Client: One arginine on a target helix lies within reach of both my nanobody's CDR2 and CDR3 loops. The target is region 4 of a sigma-70-type RNA polymerase factor from Planctomycetota: MNFEAKEGFAGTDAAEQKYKTLKMAIVSLTPFDRNVLQLRWADNLSRHETASVLSRDPASVLAAENRLRSWMRERIKVAELALI

The starting nanobody is: QVQLVESGGGSVQAGGSLRLSCAASGRSISLYNVAWFRQAPGKERENVAVIERLINDTYYAESVKGRFTISRDNAKNTVYLQMNSLKPEDTAVYYCAARRVYTDLLTQPEAYDYWGQGTQVTVSS

A model of the two together, with the target as the first chain:
């Protein structure tokens, strides 16, 4: 019998392609936006903590957050379409 | 804040393999972009490999591409450099280095804030 695990998990061509697409999208971000993504959401720093780490205004961090929210919405929409 | 200690260096004959370890303490290695550099006598310190922290994107110097592999194990708080098909020109002191903030200059030693003490690798013909 097939020992194929049915797993909405790793190891499918679709999952691998989605990861490559996300990686390419992240490398397309400016260094500043990529850092804001990392510090705000991967590291859970506050906006002010993020601004302090990057030596920038909290307003600049907020602007990057707004760009990133739009960017993330578009990535989710693209990923949903790829599953059709 | 983060302390880095390299290990796994030693002497090996050409064609051999070594795995270097960069063990972090004080902070999680997952917070940092990590690179390996090496310095042979009389030469400037040069980048060997980089692993980017957010998406684990990797970069390799052309001289080691296909032979060396950088990887990260967050559970062991360690970054590795697997070195295969070693050549005499790989002989150097190998250093690991860490930087939290991403930059396009992660191959430059000046980008890094935290450094290990180095481990000697010697490859004899």
């Amino acid at each position: 019998m097939n020992f194929e695990a049915k797993e909405g998990f790793a190891g499918t061509d679709a999952a691998e392609q989605k990861y490559k697409t996300l990686k390419m999208a992240i490398v397309s971000l400016t260094p500043f936006d990529r850092n804001v993504l990392q510090l705000r959401w991967a590291d859970n720093l506050s906006r002010h903590e993020t601004a302090s780490v990057l030596s920038r205004d909290p307003a600049s961090v907020l602007a990057a957050e707004n760009r990133l929210r739009s960017w993330m919405r578009e990535r989710i929409k693209v990923a949903e379409l790829a599953l059709i | 804040q983060v302390q880095l200690v390299e290990s796994g260096g030693g002497s090996v004959q050409a064609g051999g393999s070594l795995r270097l370890s960069c063990a972090a303490s004080g902070r999680s290695i997952s917070l940092y972009n990590v690179a390996w550099f090496r310095q042979a006598p009389g030469k400037e310190r040069e980048n060997v490999a980089v692993i980017e922290r957010l998406i684990n994107d990797t970069y390799y110097a052309e001289s080691v591409k296909g032979r060396f592999t950088i990887s990260r194990d967050n559970a062991k708080n360690t970054v590795y450099l697997q070195m295969n098909s070693l050549k005499p020109e790989d002989t150097a002191v190998y250093y690991c280095a860490a930087r939290r903030v991403y930059t396009d200059l992660l191959t430059q030693p000046e980008a890094y804030d935290y450094w290990g003490q180095g481990t000697q690798v010697t490859v004899s013909s």

Consultant: Numbering sequentially along each chain, that is the target's Arg34, which forms a salt bridge with the binder's Glu52. All structures and outcomes here are computed, and none has been checked by experiment.

Client: What happens with isoleucine 55 to valine, in CDR2?

Consultant: Predicted affinity is about the same. Like isoleucine, valine rests against the target's Lys23 and Ile26. It adds a backbone hydrogen bond to target Tyr19 without evident benefit, so the parent sequence stays.

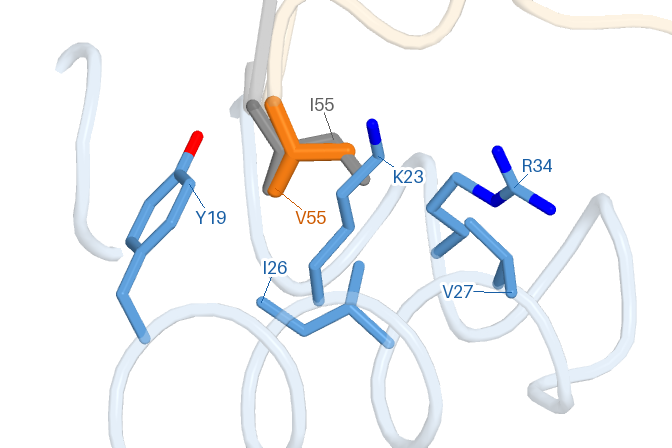
Isoleucine 55 to valine near Tyr19, Lys23 and Ile26, with the old side chain gray, the new one orange and target residues blue. Throughout, dashed lines are the polar contacts of just the one model drawn; the text counts only contacts that most of the models share.

Client: And aspartate 57 to glutamate, in the same loop?

Consultant: The mutant scores level with the parent sequence and is set aside. Aspartate's salt bridge to target Lys23 disappears, and glutamate only grazes the target's Val27 and Arg34. That bridge may be dispensable, though a new hydrogen bond from binder Arg53 to target Gln38 could be compensating.

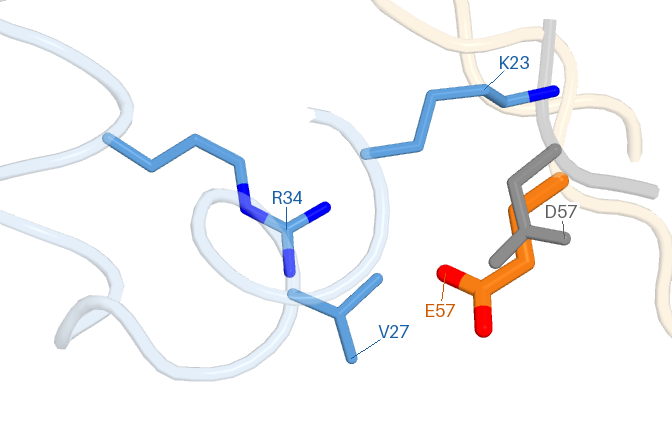
Aspartate 57 to glutamate, with target Lys23, Val27 and Arg34.

Client: What about tyrosine 102 to glutamate, in CDR3?

Consultant: Predicted affinity is far lower. Tyrosine lies against the target's Pro31 and Arg34 and makes a backbone hydrogen bond to its Asn35. The mutant cannot be placed reliably, suggesting that an acid is a poor substitute for the ring, even beside an arginine.

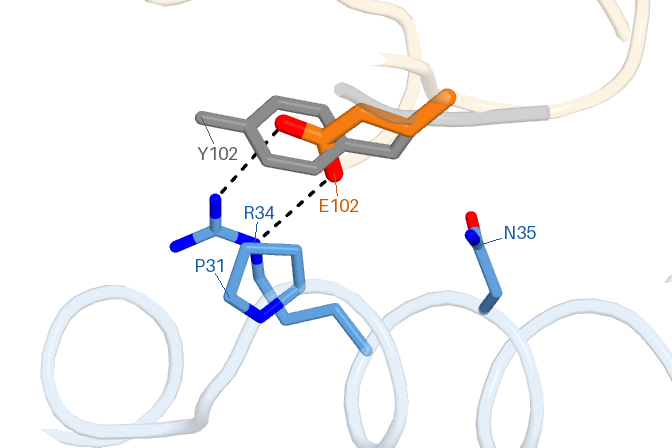
Tyrosine 102 to glutamate, with target Pro31, Arg34 and Asn35.

Client: How does isoleucine 55 to phenylalanine fare?

Consultant: The modelled interaction is essentially unchanged. The ring keeps the target's Lys23 and Ile26 and extends to its Tyr19 and Val27, but covering more surface brings no advantage. Isoleucine stays.

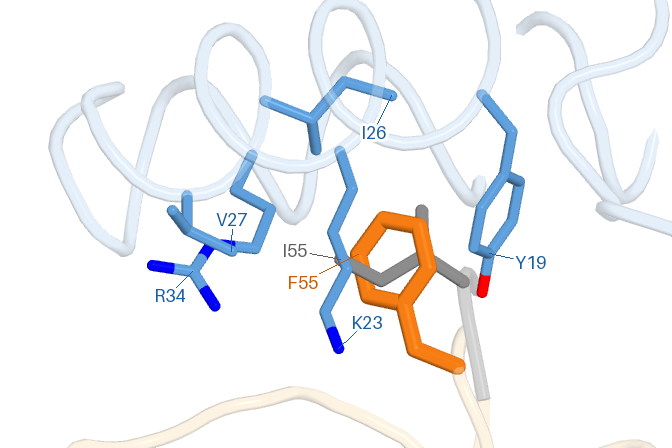
Isoleucine 55 to phenylalanine, with target Tyr19, Lys23, Ile26 and Val27.

Client: And arginine 53 to leucine, in CDR2?

Consultant: It underperforms in silico. Arginine leans on the target's Gln38 and forms a salt bridge with its Asp43. Leucine is shorter and uncharged, which may be why no dependable binding arrangement emerges.

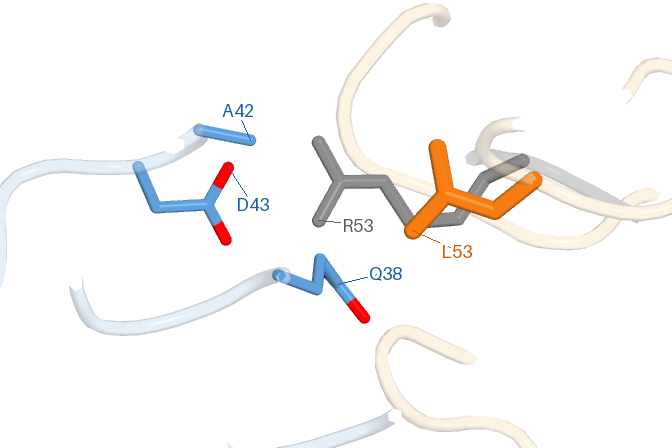
Arginine 53 to leucine, with target Gln38, Ala42 and Asp43.

Client: What does tyrosine 102 to leucine do?

Consultant: It is expected to reduce affinity, though less severely than glutamate, and its placement is uncertain too. Hydrophobicity alone apparently cannot replace a flat ring against the target's Pro31 and Arg34.

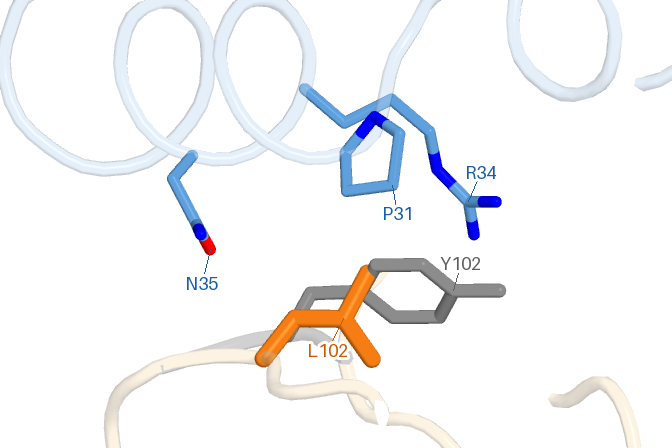
Tyrosine 102 to leucine, with target Pro31, Arg34 and Asn35.

Client: How about arginine 100 to tyrosine, in CDR3?

Consultant: Predicted affinity is higher, and this becomes the parent sequence. The backbone hydrogen bond to target Gln38 survives, while the salt bridge to target Asp43 gives way to a hydrogen bond. The ring also settles against the target's Leu39 and Asp43, so it probably gains by adding nonpolar contact while retaining a polar partner.

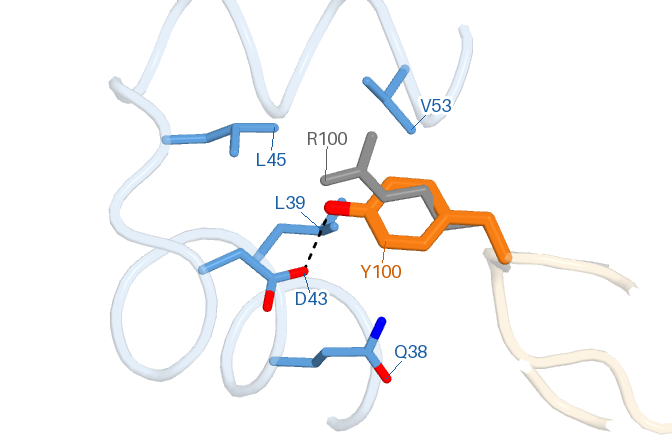
Arginine 100 to tyrosine, with target Gln38, Leu39 and Asp43.

Client: And asparagine 56 to alanine, in CDR2?

Consultant: It scores about the same. Neither residue makes lasting contact with the target, and asparagine is kept.

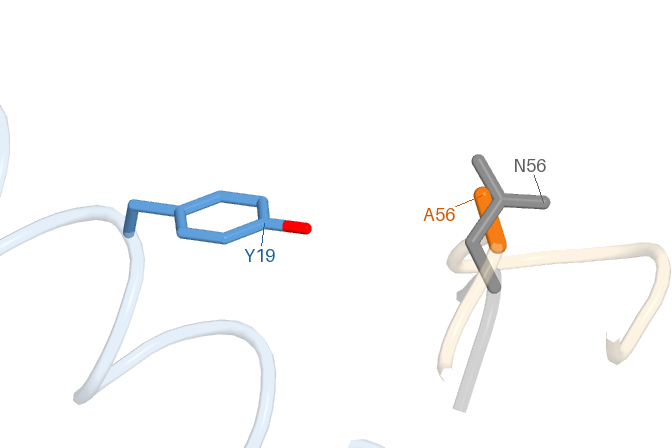
Asparagine 56 to alanine, with target Tyr19.

Client: What about tyrosine 100 to isoleucine?

Consultant: The modelled interaction gets much weaker, with no trustworthy arrangement of the complex. Tyrosine and arginine can both reach target Asp43 with a polar tip. Short, branched isoleucine has no such tip, a plausible cause of the drop.

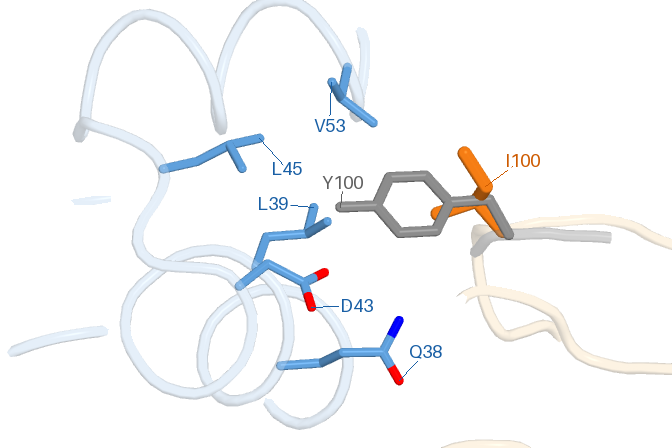
Tyrosine 100 to isoleucine, with target Gln38, Leu39 and Asp43.

Client: And aspartate 57 to arginine?

Consultant: This mutant outperforms the parent sequence in silico and replaces it. Arginine gives up the salt bridge to target Lys23 and lies against target Val27, despite the nearby positive charge of target Arg34. Elsewhere, the binder's Arg53 gains a backbone hydrogen bond to Arg34, its Ile55 contacts that same residue, and its Leu54 meets target Gln38. A better-seated loop may outweigh the repulsion.

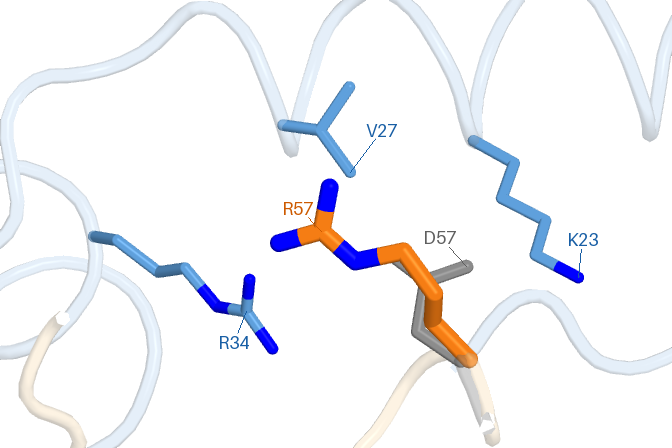
Aspartate 57 to arginine, with target Lys23, Val27 and Arg34.

Client: What happens with tyrosine 102 to lysine?

Consultant: It scores far below the parent sequence and yields no reliable complex. Lysine lacks the ring that covered target Pro31, and its charge would probably sit uneasily beside target Arg34.

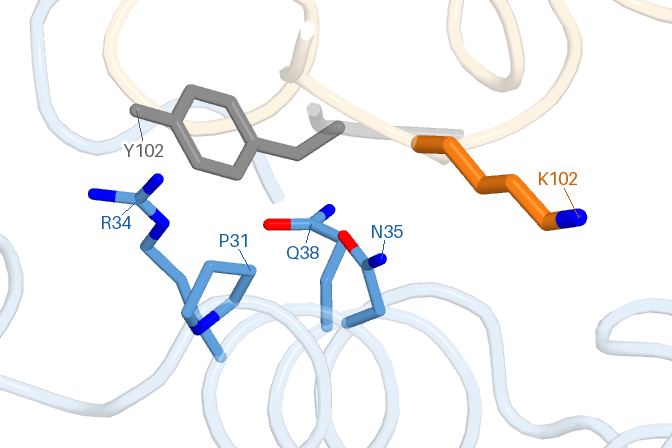
Tyrosine 102 to lysine, with target Pro31, Arg34 and Asn35.

Client: And aspartate 104 to asparagine, in CDR3?

Consultant: Predicted affinity hardly moves. Both residues just brush the target's Pro31, so the charge seems unimportant at this edge. Aspartate remains.

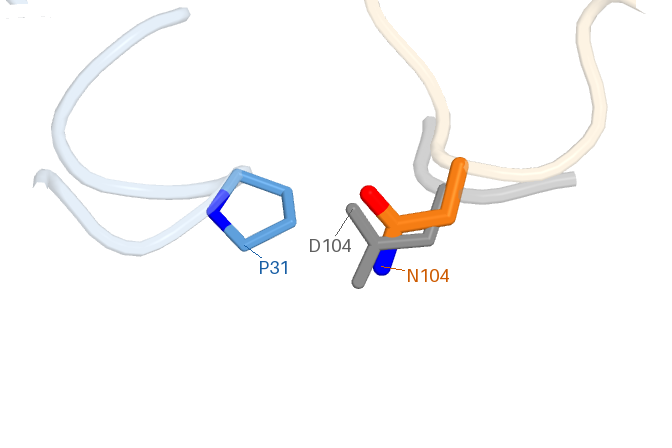
Aspartate 104 to asparagine, with target Pro31.

Client: What does arginine 53 to leucine do in the current parent sequence?

Consultant: It is expected to reduce affinity sharply. Arginine engages the target's Arg34 through a backbone hydrogen bond, Gln38 through packing and Asp43 through a salt bridge. Leucine holds on to none of them, and a new contact between binder Val101 and target Asn35 does not make up the loss.

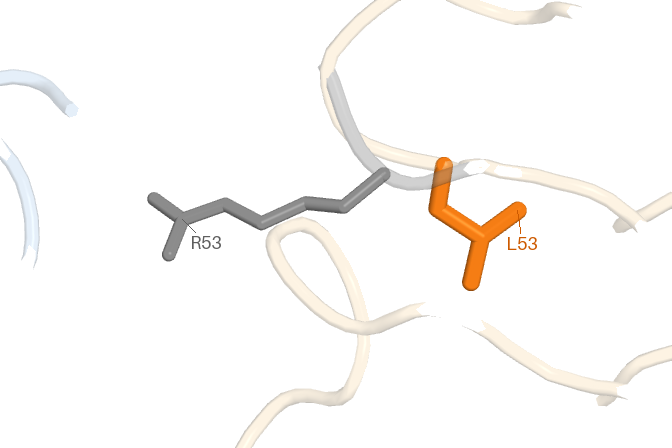
Arginine 53 to leucine, with the old binder overlaid on the new pose and no target residue near enough to draw.

Client: How about leucine 31 to phenylalanine, in CDR1?

Consultant: The modelled interaction gets stronger, so the change is carried forward. Leucine only skims the target's Asp43, whereas phenylalanine sits against it. The larger side chain probably closes a gap.

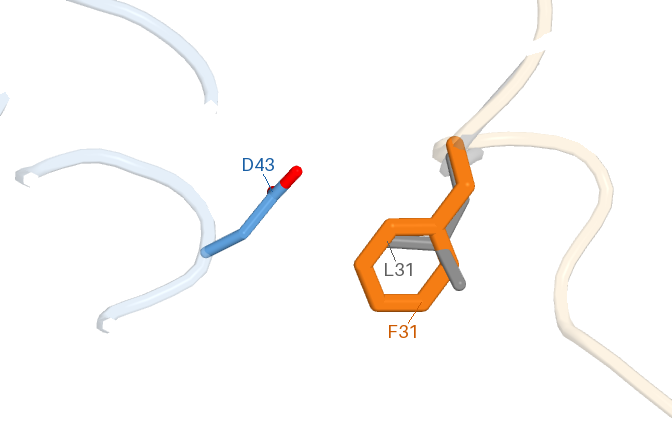
Leucine 31 to phenylalanine, with target Asp43.

Client: And tyrosine 102 to aspartate?

Consultant: It underperforms badly in silico, with no credible placement. As with glutamate, a possible attraction to target Arg34 seems not to repay losing the ring against that residue and target Pro31.

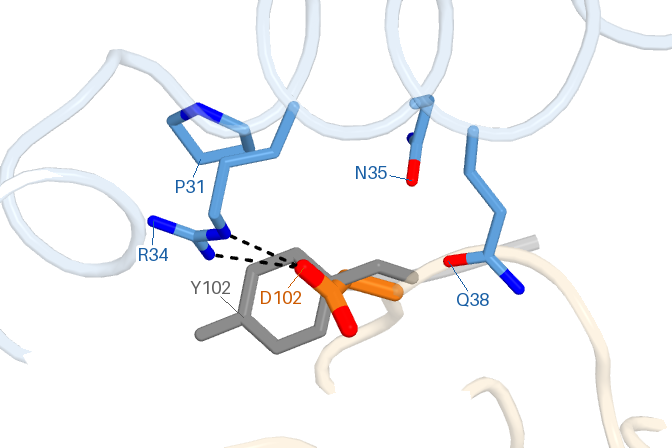
Tyrosine 102 to aspartate, with target Pro31, Arg34 and Asn35.

Client: What about isoleucine 55 to valine in this parent sequence?

Consultant: Predicted affinity holds steady, and isoleucine is retained. Valine preserves the backbone hydrogen bond to target Lys23 and the contacts with the target's Lys23 and Ile26, while trading target Arg34 for target Val27.

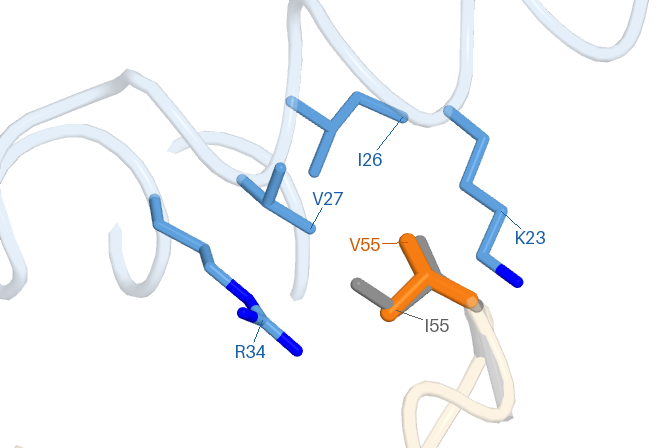
Isoleucine 55 to valine, with target Lys23, Ile26, Val27 and Arg34.

Client: Which design comes out best overall?

Consultant: The one combining arginine 100 to tyrosine, aspartate 57 to arginine and leucine 31 to phenylalanine. It scores far above the starting nanobody, although confidence in its modelled interface is only moderate. Its sequence is: QVQLVESGGGSVQAGGSLRLSCAASGRSISFYNVAWFRQAPGKERENVAVIERLINRTYYAESVKGRFTISRDNAKNTVYLQMNSLKPEDTAVYYCAARYVYTDLLTQPEAYDYWGQGTQVTVSS

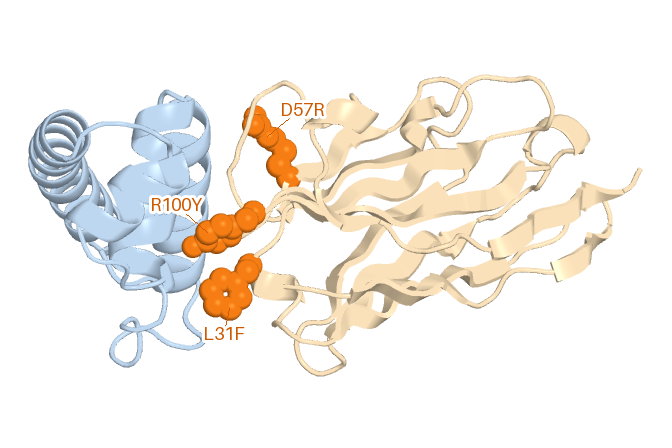
The whole final complex, with the target pale blue, the binder pale orange and side chains differing from the start as orange spheres.

Client: So what does this target want from a binder?

Consultant: The predictions favor a binder that grips the helical surface around the target's Arg34 and Asp43. At Arg34, that means keeping the binder's Tyr102, whose ring also covers target Pro31. The binder's Glu52 supplies a salt bridge there, though its importance is untested.

Around Asp43, they favor the binder's Arg53 for a salt bridge, Phe31 for bulk, and Tyr100 for a hydrogen bond plus ring contact with the target's Leu39 and Val53. Binder position 57 does better with arginine against target Val27 than with an acid. Position 55 accepts hydrophobic side chains of varied size, while 56 and 104 seem to matter little.

The changes to avoid, going by these predictions, are leucine or a charged residue at binder position 102, leucine at 53 and isoleucine at 100.